The target is a 4,5-dioxygenase from Vibrionaceae, possibly a single domain of the enzyme, with the sequence MQLNENRQYPQNLHHHYHAHVYFDSSSAAFAQQLRESIHHQLGVEIGRFHRKKVGPHTMWSYQILFQKNNFDTVVNWLELQRKHLSILIHGVTGDDYLDHTDNAYWLGESVELDLSAFTASPKMT

The starting design is a 76-residue minibinder with the sequence MTERELAERLREVMRKYFRAVDDESLAEYYEALRELKRAMEENGFGESDLQRVYRRPSYYFQDFLEELRNVDSLEQ

The two are predicted to dock like this:
């Protein structure tokens, strides 16, 4: 796998994943409808519907948590249903910076992330 | 109130934080957040106590702390 070429093809290399669905005020109604569909059709854990920027995310977003055993189902479903929304998919390895760079894949257009959020966060110890 | 009870209350409020998706669930979260803040003030707890008992700090937890600081103005 090559990191730059793999932006077009997410690979199931990790055990735990987050996805982040990005939206703004003009797409919020659809993003909320999509969130309900994710809940009812995929049954995965979903975080708060943020109408603000949080952490590294430079658009409004919500988080989806999923695992290696449903990666293909979740990723394929998201690609078919997201329409114009950008979705970040990343592994969860304990290294936030790496997870949002080398371990990250994009469905749709990439969104510039504020990676300084990881250096500004206190140590987890 | 003990630190163990603080941790249990924090866990419940954080669950509401993550579940807030519409006006109703957001209002439930804000009410729980105000109740936590009042309990903390009555028992002499501050944000440093929340950081000590919350074992998985994240940028969502930092956002939560900001909302706690501002809770009296969030629905104004």
């Amino acid at each position: 796998m090559q990191l730059n070429e793999n932006r077009q093809y997410p690979q199931n290399l990790h055990h735990h994943y987050h996805a982040h669905v990005y939206f703004d005020s003009s797409s919020a109604a659809f993003a909320q409808q999509l969130r309900e569909s994710i809940h009812h059709q995929l049954g995965v854990e979903i975080g708060r519907f943020h109408r603000k920027k949080v952490g590294p995310h430079t658009m409004w977003s919500y988080q989806i948590l999923f695992q290696k055993n449903n990666f293909d189902t979740v990723v394929n479903w998201l690609e078919l249903q997201r329409k114009h929304l950008s979705i970040l998919i990343h592994g969860v390895t304990g290294d936030d910076y790496l997870d949002h760079t080398d371990n990250a894949y994009w469905l749709g257009e990439s969104v510039e992330l504020d990676l300084s959020a990881f250096t500004a966060s206190p140590k987890m110890t | 109130m003990t630190e163990r009870e603080l941790a249990e209350r924090l866990r419940e409020v954080m669950r509401k934080y993550f579940r807030a998706v519409d006006d109703e669930s957001l209002a439930e979260y804000y009410e729980a957040l105000r109740e936590l803040k009042r309990a903390m003030e009555e028992n002499g707890f501050g944000e440093s106590d929340l950081q000590r008992v919350y074992r998985r700090p994240s940028y969502y937890f930092q956002d939560f702390l900001e909302e706690l600081r501002n809770v009296d103005s969030l629905e104004q």

The site consists mostly of loops. It takes in much of the target's stretch from Glu45 to His57, together with Gln32 and Arg35 on a helix, Gln63 on a strand, and Phe118. In the starting design, the end of the binder's first helix and the following loop lie along target Arg48 and Phe49, held by backbone hydrogen bonds from Phe18 and Ala20. The binder's fourth helix sets Tyr59 and Tyr60 against the surface around target Val54, while its Asp63 and Glu67 pair with target Lys52.

All structures and binding outcomes described here are predictions, with no experimental measurement behind them. Each variant is built from, and compared with, the best design so far, termed the incumbent.

With V21G, the binder is predicted to bind the target more tightly. Val21, in the loop after the first helix, rests against target Arg35, whereas glycine gives up that contact and makes a backbone hydrogen bond to target Gln32. Glycine can adopt backbone angles that are difficult for a β-branched residue, which may let the loop settle closer to the target. This variant becomes the incumbent.

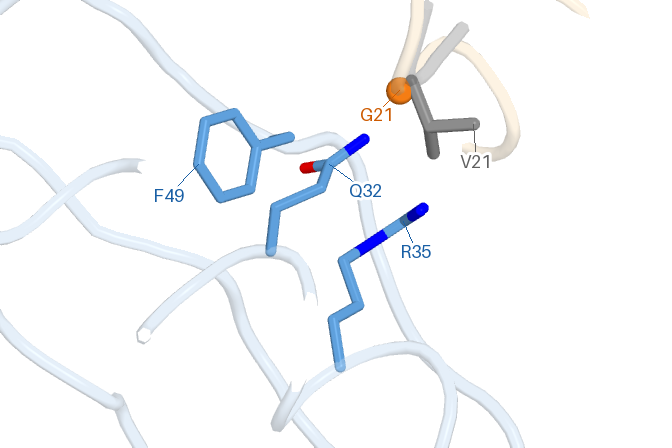
V21G near target Gln32, Arg35 and Phe49, with the old side chain in gray, the new one in orange and target residues in blue. Each close-up shows one of several predicted models, with close polar atoms joined by dashes; the text goes by what most predictions agree on, which may be fewer bonds.

The variant combining F18W and S58N is built from this incumbent and is the stronger binder in the model. Trp18 keeps the backbone pairing of Phe18 with target Arg48. Its larger ring also lies against target Gly47, Gln63 and Leu65, and the residue gains a hydrogen bond to Glu45. Binder position 58, in a loop, makes no lasting contact as either serine or asparagine. The tryptophan is the more visible change, but this comparison cannot apportion the gain. Both substitutions are carried forward.

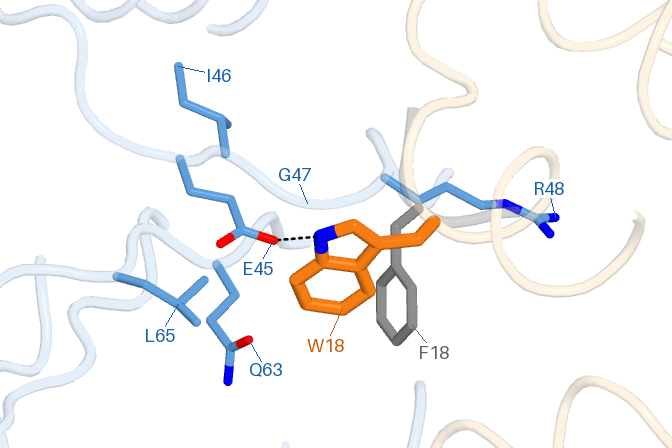
F18W beside target Glu45, Gly47, Arg48, Gln63 and Leu65.

When W18H and Y60S are introduced together, the predicted complex is far weaker. No reliable binding arrangement emerges, so the new contacts cannot be described. Histidine offers a smaller, more polar ring than Trp18, and serine removes the ring with which Tyr60 covers target His50, Val54 and Gln63. Trimming both contact regions at once probably leaves too little buried surface, although either substitution might dominate. The incumbent is retained.

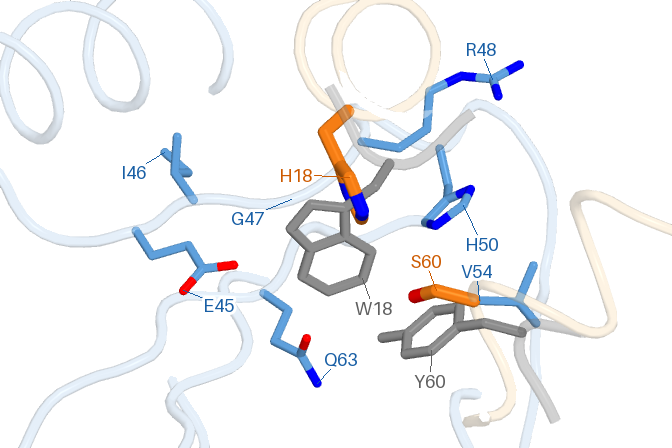
W18H and Y60S, with target Gly47, Arg48, His50, Val54 and Gln63.

After E3D and Y29S, predicted affinity for the target improves. Position 3, early in the first helix, stays clear of the interface. In the second helix, Tyr29 only grazes target Arg48, while the much smaller serine forms a hydrogen bond with it.

The surrounding contacts also shift. Binder Tyr17 gains a backbone hydrogen bond to target Arg48, Arg19 a backbone hydrogen bond to Arg35, and Asp23 a hydrogen bond to Gln32. In exchange, Tyr17 leaves target His50, and Ala20 and Glu67 lose their respective packing and salt bridge with Arg48. Removing the bulky ring plausibly lets the binder reseat around this arginine, though Y29S is not tested alone. Both substitutions enter the incumbent.

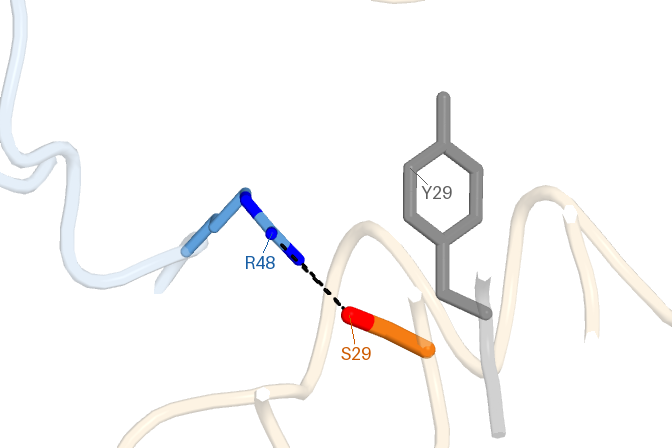
Y29S next to target Arg48.

Judged against the new incumbent, D22E with Y59W confers greatly diminished predicted binding. Trp59 covers the same target residues as Tyr59, from Val54 to His57 plus Phe118, but lacks the tyrosine's hydrogen bond to His57. In the binder's loop, Asp22 scarcely reaches target Gln32, whereas the longer Glu22 contacts Gln32 and Phe49 and forms a salt bridge with Arg51. Meanwhile, binder Arg19 loses its bond to target Arg35, and Gly21 and Asp23 lose theirs to Gln32. The new contacts may come at the price of a displaced loop, but the two substitutions cannot be separated, and neither is kept.

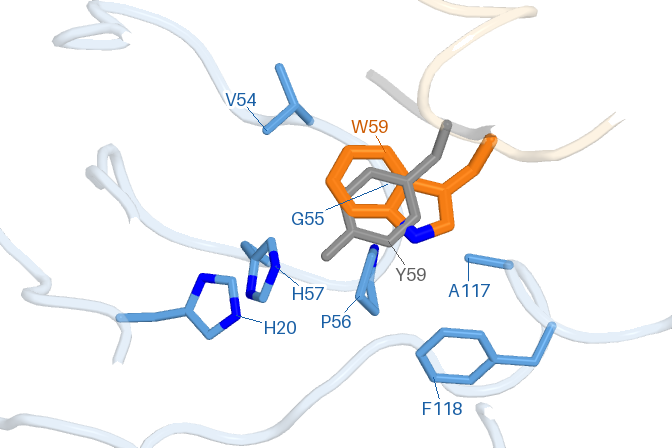
Y59W among target Val54, Gly55, Pro56, His57 and Phe118.

With the incumbent as the baseline, the pair D23R and E67D sharply lowers predicted affinity. Asp23, at the start of the second helix, bonds to target Gln32 and pairs with Arg51. Arginine retains only a glancing contact with Gln32 and brings a like charge toward Arg51. Asp67 still reaches target Lys52, but packing is lost between binder Trp18 and target Gly47, Leu26 and Arg48, and Tyr59 and Val54. A new hydrogen bond from Tyr60 to target His57 evidently does not compensate. Both the charge reversal and the shorter acid are plausible causes, and the variant is set aside.

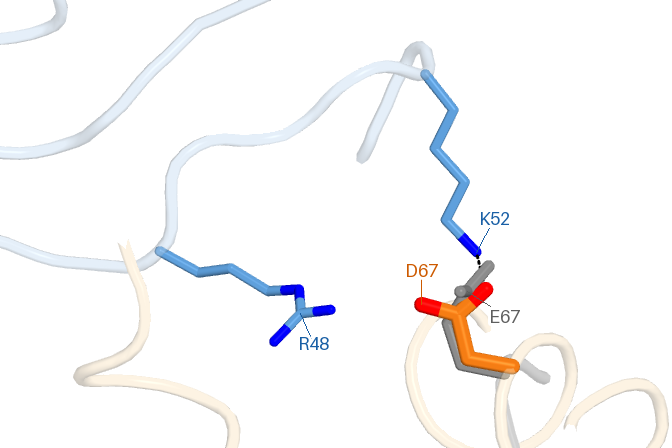
E67D with target Arg48 and Lys52.

With S48R and L65I, the binder is expected to bind about as tightly as before. These binder positions, in the third and fourth helices, make no sustained contact with the target in either form. The added charge and altered branching appear to be tolerated without benefit, so the incumbent stands.

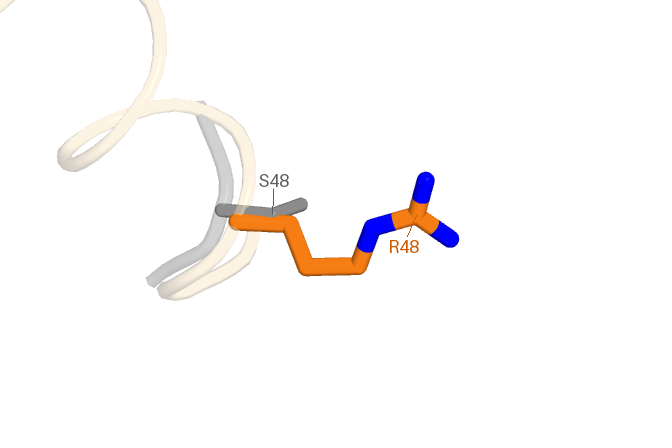
S48R on the binder, with no target residue close enough to be drawn.

The G21W variant, built from the incumbent, is predicted to be much the weaker binder. Tryptophan lies against target Arg35 and Glu36 and trades the glycine's backbone bond to Gln32 for one to Arg35. Binder Trp18 also picks up contact with target Leu65. However, Ala20 loses its backbone pairing with target Phe49, and the Arg19–Arg35 and Asp23–Gln32 bonds disappear. The ring seems to gain its contacts by pushing the loop out of register, and Gly21 is retained.

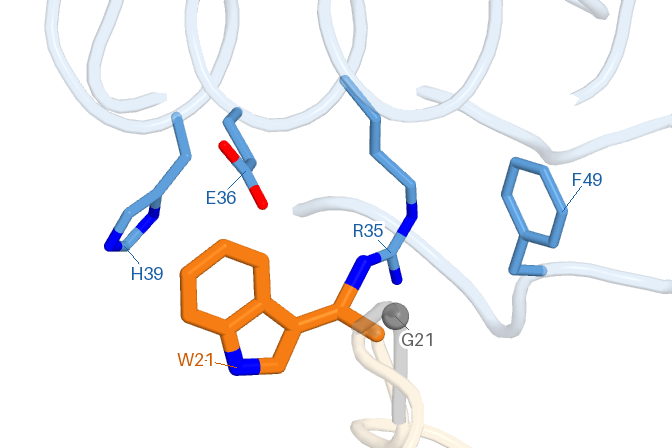
G21W near target Arg35, Glu36, His39 and Phe49.

When A27R is introduced, the modelled complex is essentially no different in strength. Although position 27 shares the second helix with several interface residues, neither alanine nor the long arginine finds a steady partner on the target. The substitution is not adopted.

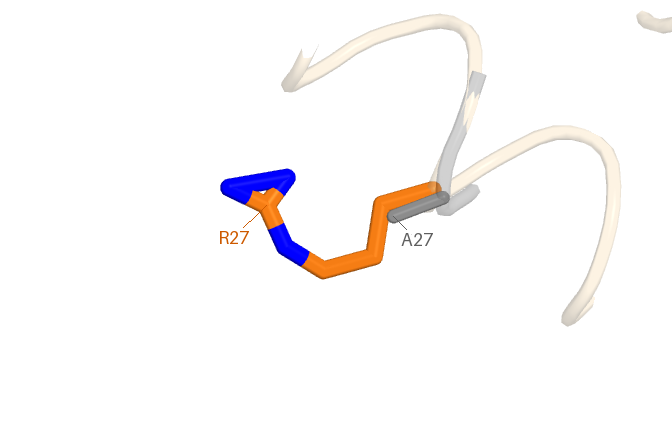
A27R, with no target residue within drawing range.

Following R4E and K16L, predicted affinity is about unchanged. The substitutions reverse one positive charge and remove another in the first helix, at positions that do not engage the target before or after. Although the site is rich in basic residues, making the binder more negative in this way brings no evident advantage, and the incumbent remains.

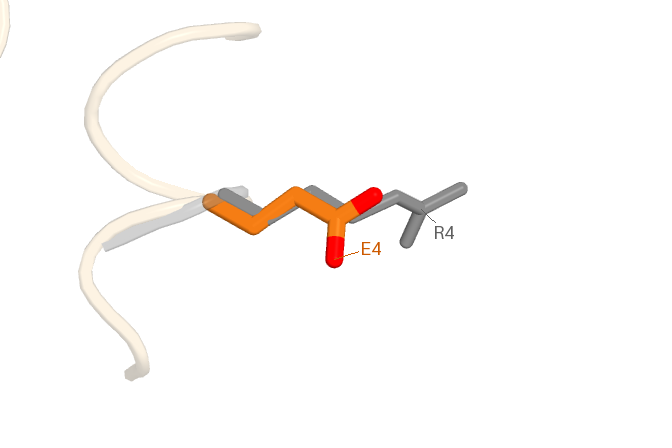
R4E, with no target residue near enough to appear.

Judged against the incumbent, W18F confers no appreciable change in predicted binding. Phenylalanine loses the tryptophan's packing on target Gly47 and Gln63 but preserves the backbone pairing with Arg48. This reversion qualifies the earlier result for F18W and S58N, since in the present background the larger ring is dispensable. The backbone pairing may be what matters most here, and the earlier gain cannot safely be assigned to tryptophan. Trp18 stays, as the reversion offers no advantage.

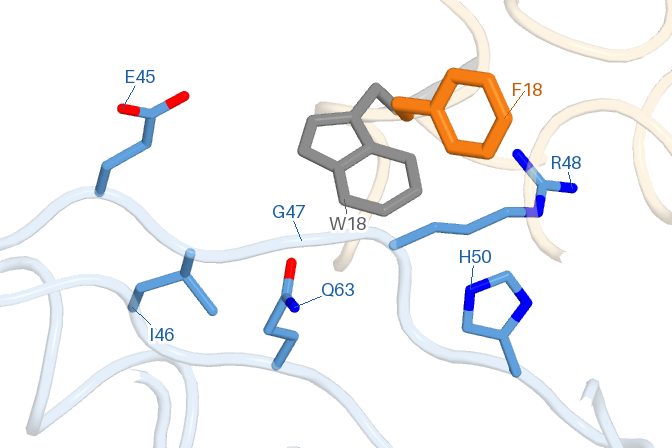
W18F beside target Glu45, Gly47, Arg48 and Gln63.

Relative to the incumbent, A20V together with L26D greatly lowers predicted affinity, and the model no longer places the binder with confidence. In the incumbent, Ala20 pairs its backbone with target Phe49, and Leu26 lies against target Arg48. A branched valine could crowd the closely fitted loop. Aspartate might seem a natural partner for arginine, but it removes a nonpolar surface and is a poor helix former. Without a dependable structure these explanations remain conjectures, and both substitutions are discarded.

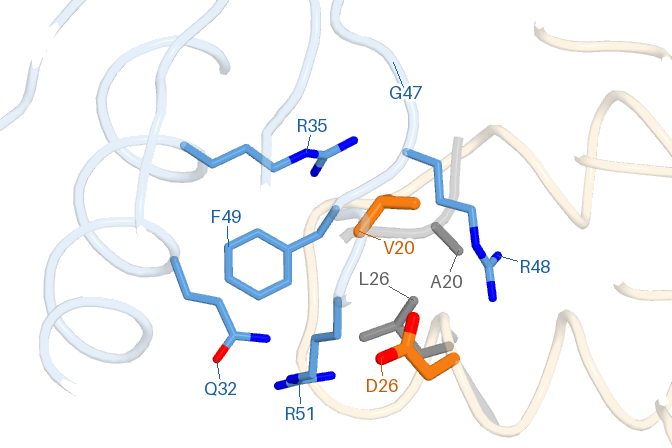
A20V and L26D laid onto the earlier design's pose, with target Gln32, Arg35, Arg48, Phe49 and Arg51.

With E31R and E75L, the binder appears in the model to hold the target about as tightly. Position 31 in the second helix and position 75 in the tail have no stable contact with the target, which probably explains why replacing their acidic side chains matters little. Neither change is carried forward.

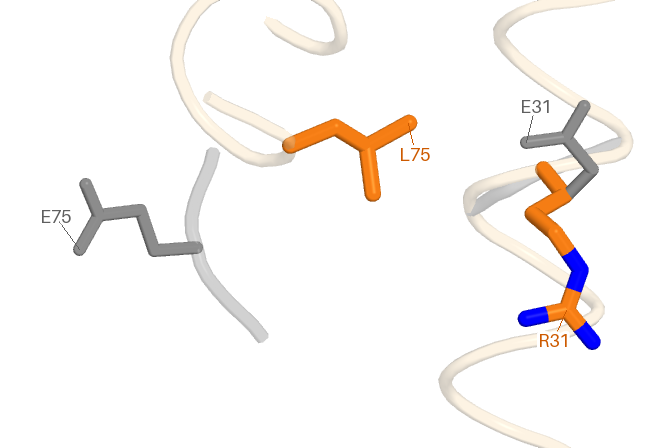
E31R and E75L, with no target residue close enough to be shown.

The variant carrying A27R and E35D is predicted to be neither appreciably stronger nor weaker than the incumbent. Arg27 again finds no partner, and position 35, farther along the binder's second helix, stays out of contact when its acid is shortened. The result agrees with that for A27R alone and leaves the incumbent in place.

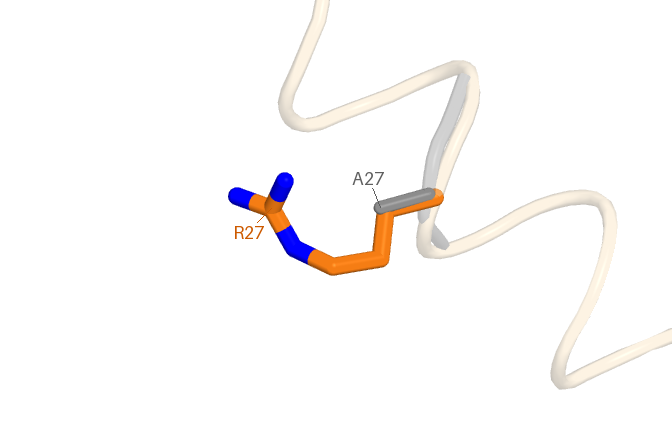
A27R, with no target residue lying close enough to be drawn.

When G21N is introduced, the computed complex is much weaker. Asparagine keeps the backbone bond to target Gln32 and adds contact with Arg35, so the position itself looks well satisfied. Its neighbours suffer instead: binder Arg19 loses its bond to target Arg35, and Asp23 loses both Gln32 and Arg51. Valine, tryptophan and asparagine differ widely in chemistry, yet each touches Arg35 and each fares worse than glycine. The likely inference is that the loop fits best with no side chain here, and Gly21 is kept.

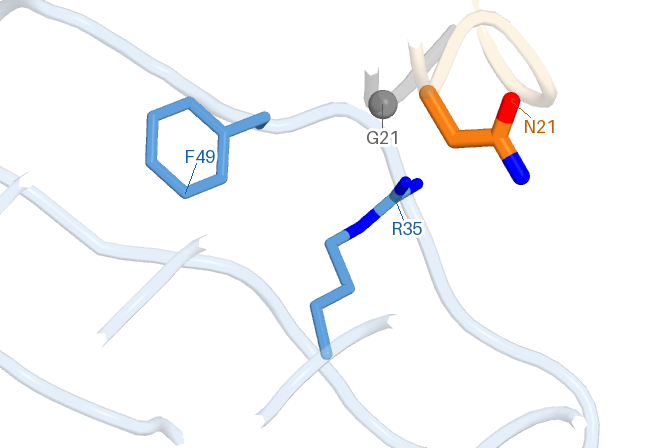
G21N near target Arg35 and Phe49.

Affinity after R55L is predicted to be much the same. This position, in the loop before the fourth helix, makes no persistent contact with the target as either a charged or a hydrophobic residue. The incumbent is unchanged.

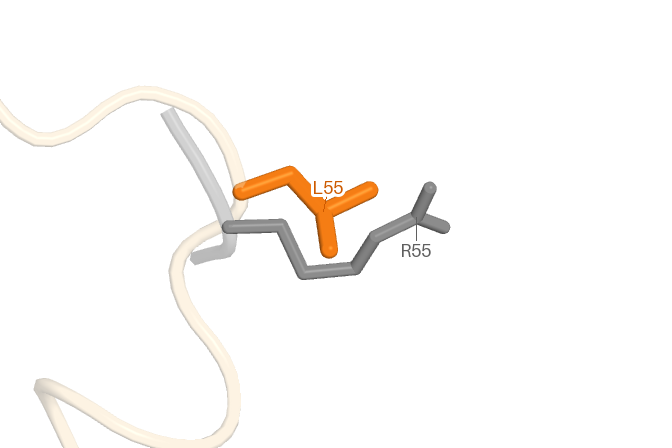
R55L, with no target residue near enough to be included.

Judged against the incumbent, Y60F with E66H confers diminished predicted binding. Phe60 lacks only the hydroxyl of tyrosine, yet it no longer holds steady contact with target His50, Val54 or Gln63. The hydroxyl may help seat the ring on this partly polar surface. Farther along the helix, the largely neutral His66 merely brushes target Lys52, with which Glu66 forms a salt bridge. Either loss could account for the decline, and the variant is not retained.

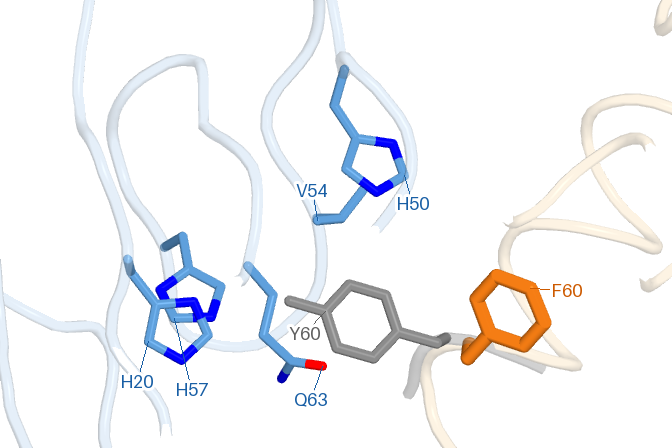
Y60F among target His20, His50, Val54, His57 and Gln63.

With the incumbent as the baseline, D22N leaves predicted affinity about level. Asp22 has only a marginal contact with target Gln32, and the similarly sized asparagine is just as marginal toward Gln32 and Glu36. A negative charge therefore seems unnecessary at this loop position. The incumbent keeps Asp22.

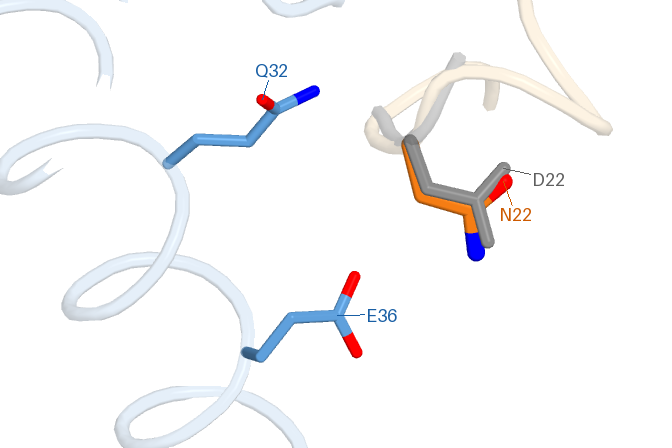
D22N near target Gln32 and Glu36.

With R56A and E67D, the binder is predicted to bind far less tightly. Position 56 has no steady target contact in either form, and Asp67 preserves the salt bridge with target Lys52. Nevertheless, binder Tyr59 loses its packing on target Val54 and His57, and Tyr60 leaves His50 while gaining a hydrogen bond to His57.

Both variants containing E67D thus show a large predicted loss, the same new Tyr60 bond and the same separation of Tyr59 from Val54. This suggests that the shorter acid reaches Lys52 only by shifting the fourth helix. E67D is never tested alone, however, and Arg56 could help shape the binder's own loop. The variant is not adopted.

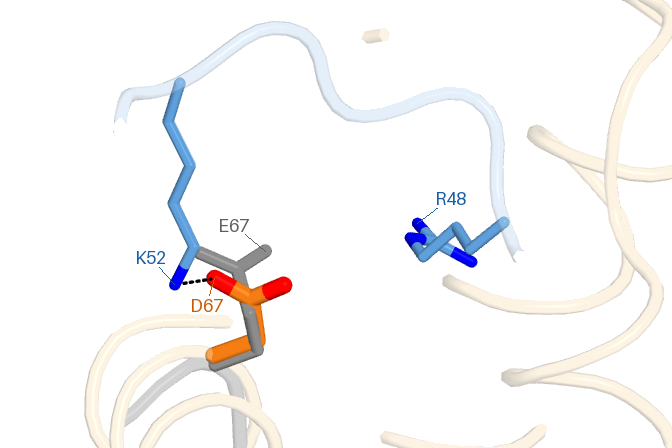
E67D beside target Arg48 and Lys52.

The best design overall is the incumbent established by the fourth variant, carrying E3D, F18W, V21G, Y29S and S58N. Its interface is modelled with confidence, and it is predicted to bind far better than the starting design. Its sequence is MTDRELAERLREVMRKYWRAGDDESLAESYEALRELKRAMEENGFGESDLQRVYRRPNYYFQDFLEELRNVDSLEQ

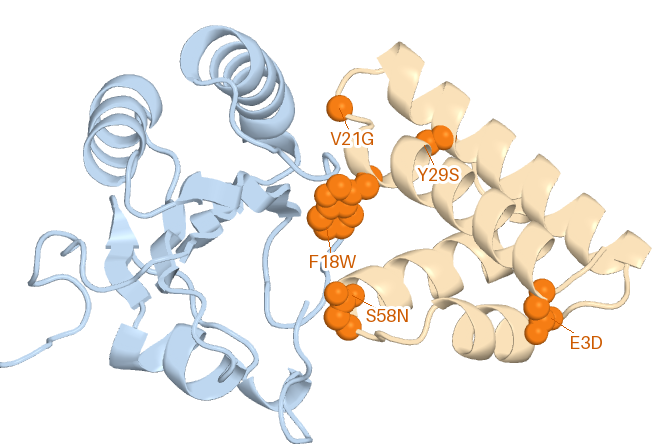
The final complex, with the target in pale blue, the binder in pale orange and the side chains that differ from the start as orange spheres.

The predictions favor a binder that fits this target closely in two regions. In the first, binder residues 17 to 21 make backbone hydrogen bonds with target Arg48, Phe49, Arg35 and Gln32. Glycine is preferred at position 21, tryptophan or phenylalanine serves at 18, and alanine is the safer choice at 20. The second helix supports this segment with Asp23 toward target Gln32 and Arg51, and with nonpolar Leu26, small polar Ser29 and hydrogen-bonding Tyr30 around target Arg48.

In the second region, the predictions favor tyrosines at binder positions 59 and 60, covering target His50, Val54 to His57, Gln63 and Phe118. Asp63, Glu66 and Glu67 supply negative charge around target Lys52, and the full length of glutamate appears preferable at 67.

They disfavor a side chain at position 21 and, on the less direct evidence of paired substitutions, a positive charge at 23, an acid at 26, replacement of either tyrosine, and loss or shortening of the glutamates facing Lys52. Changes confined to positions away from the interface offer little. Above all, a new contact is not expected to help if it costs the hydrogen bonds that hold the binder's loop against the target.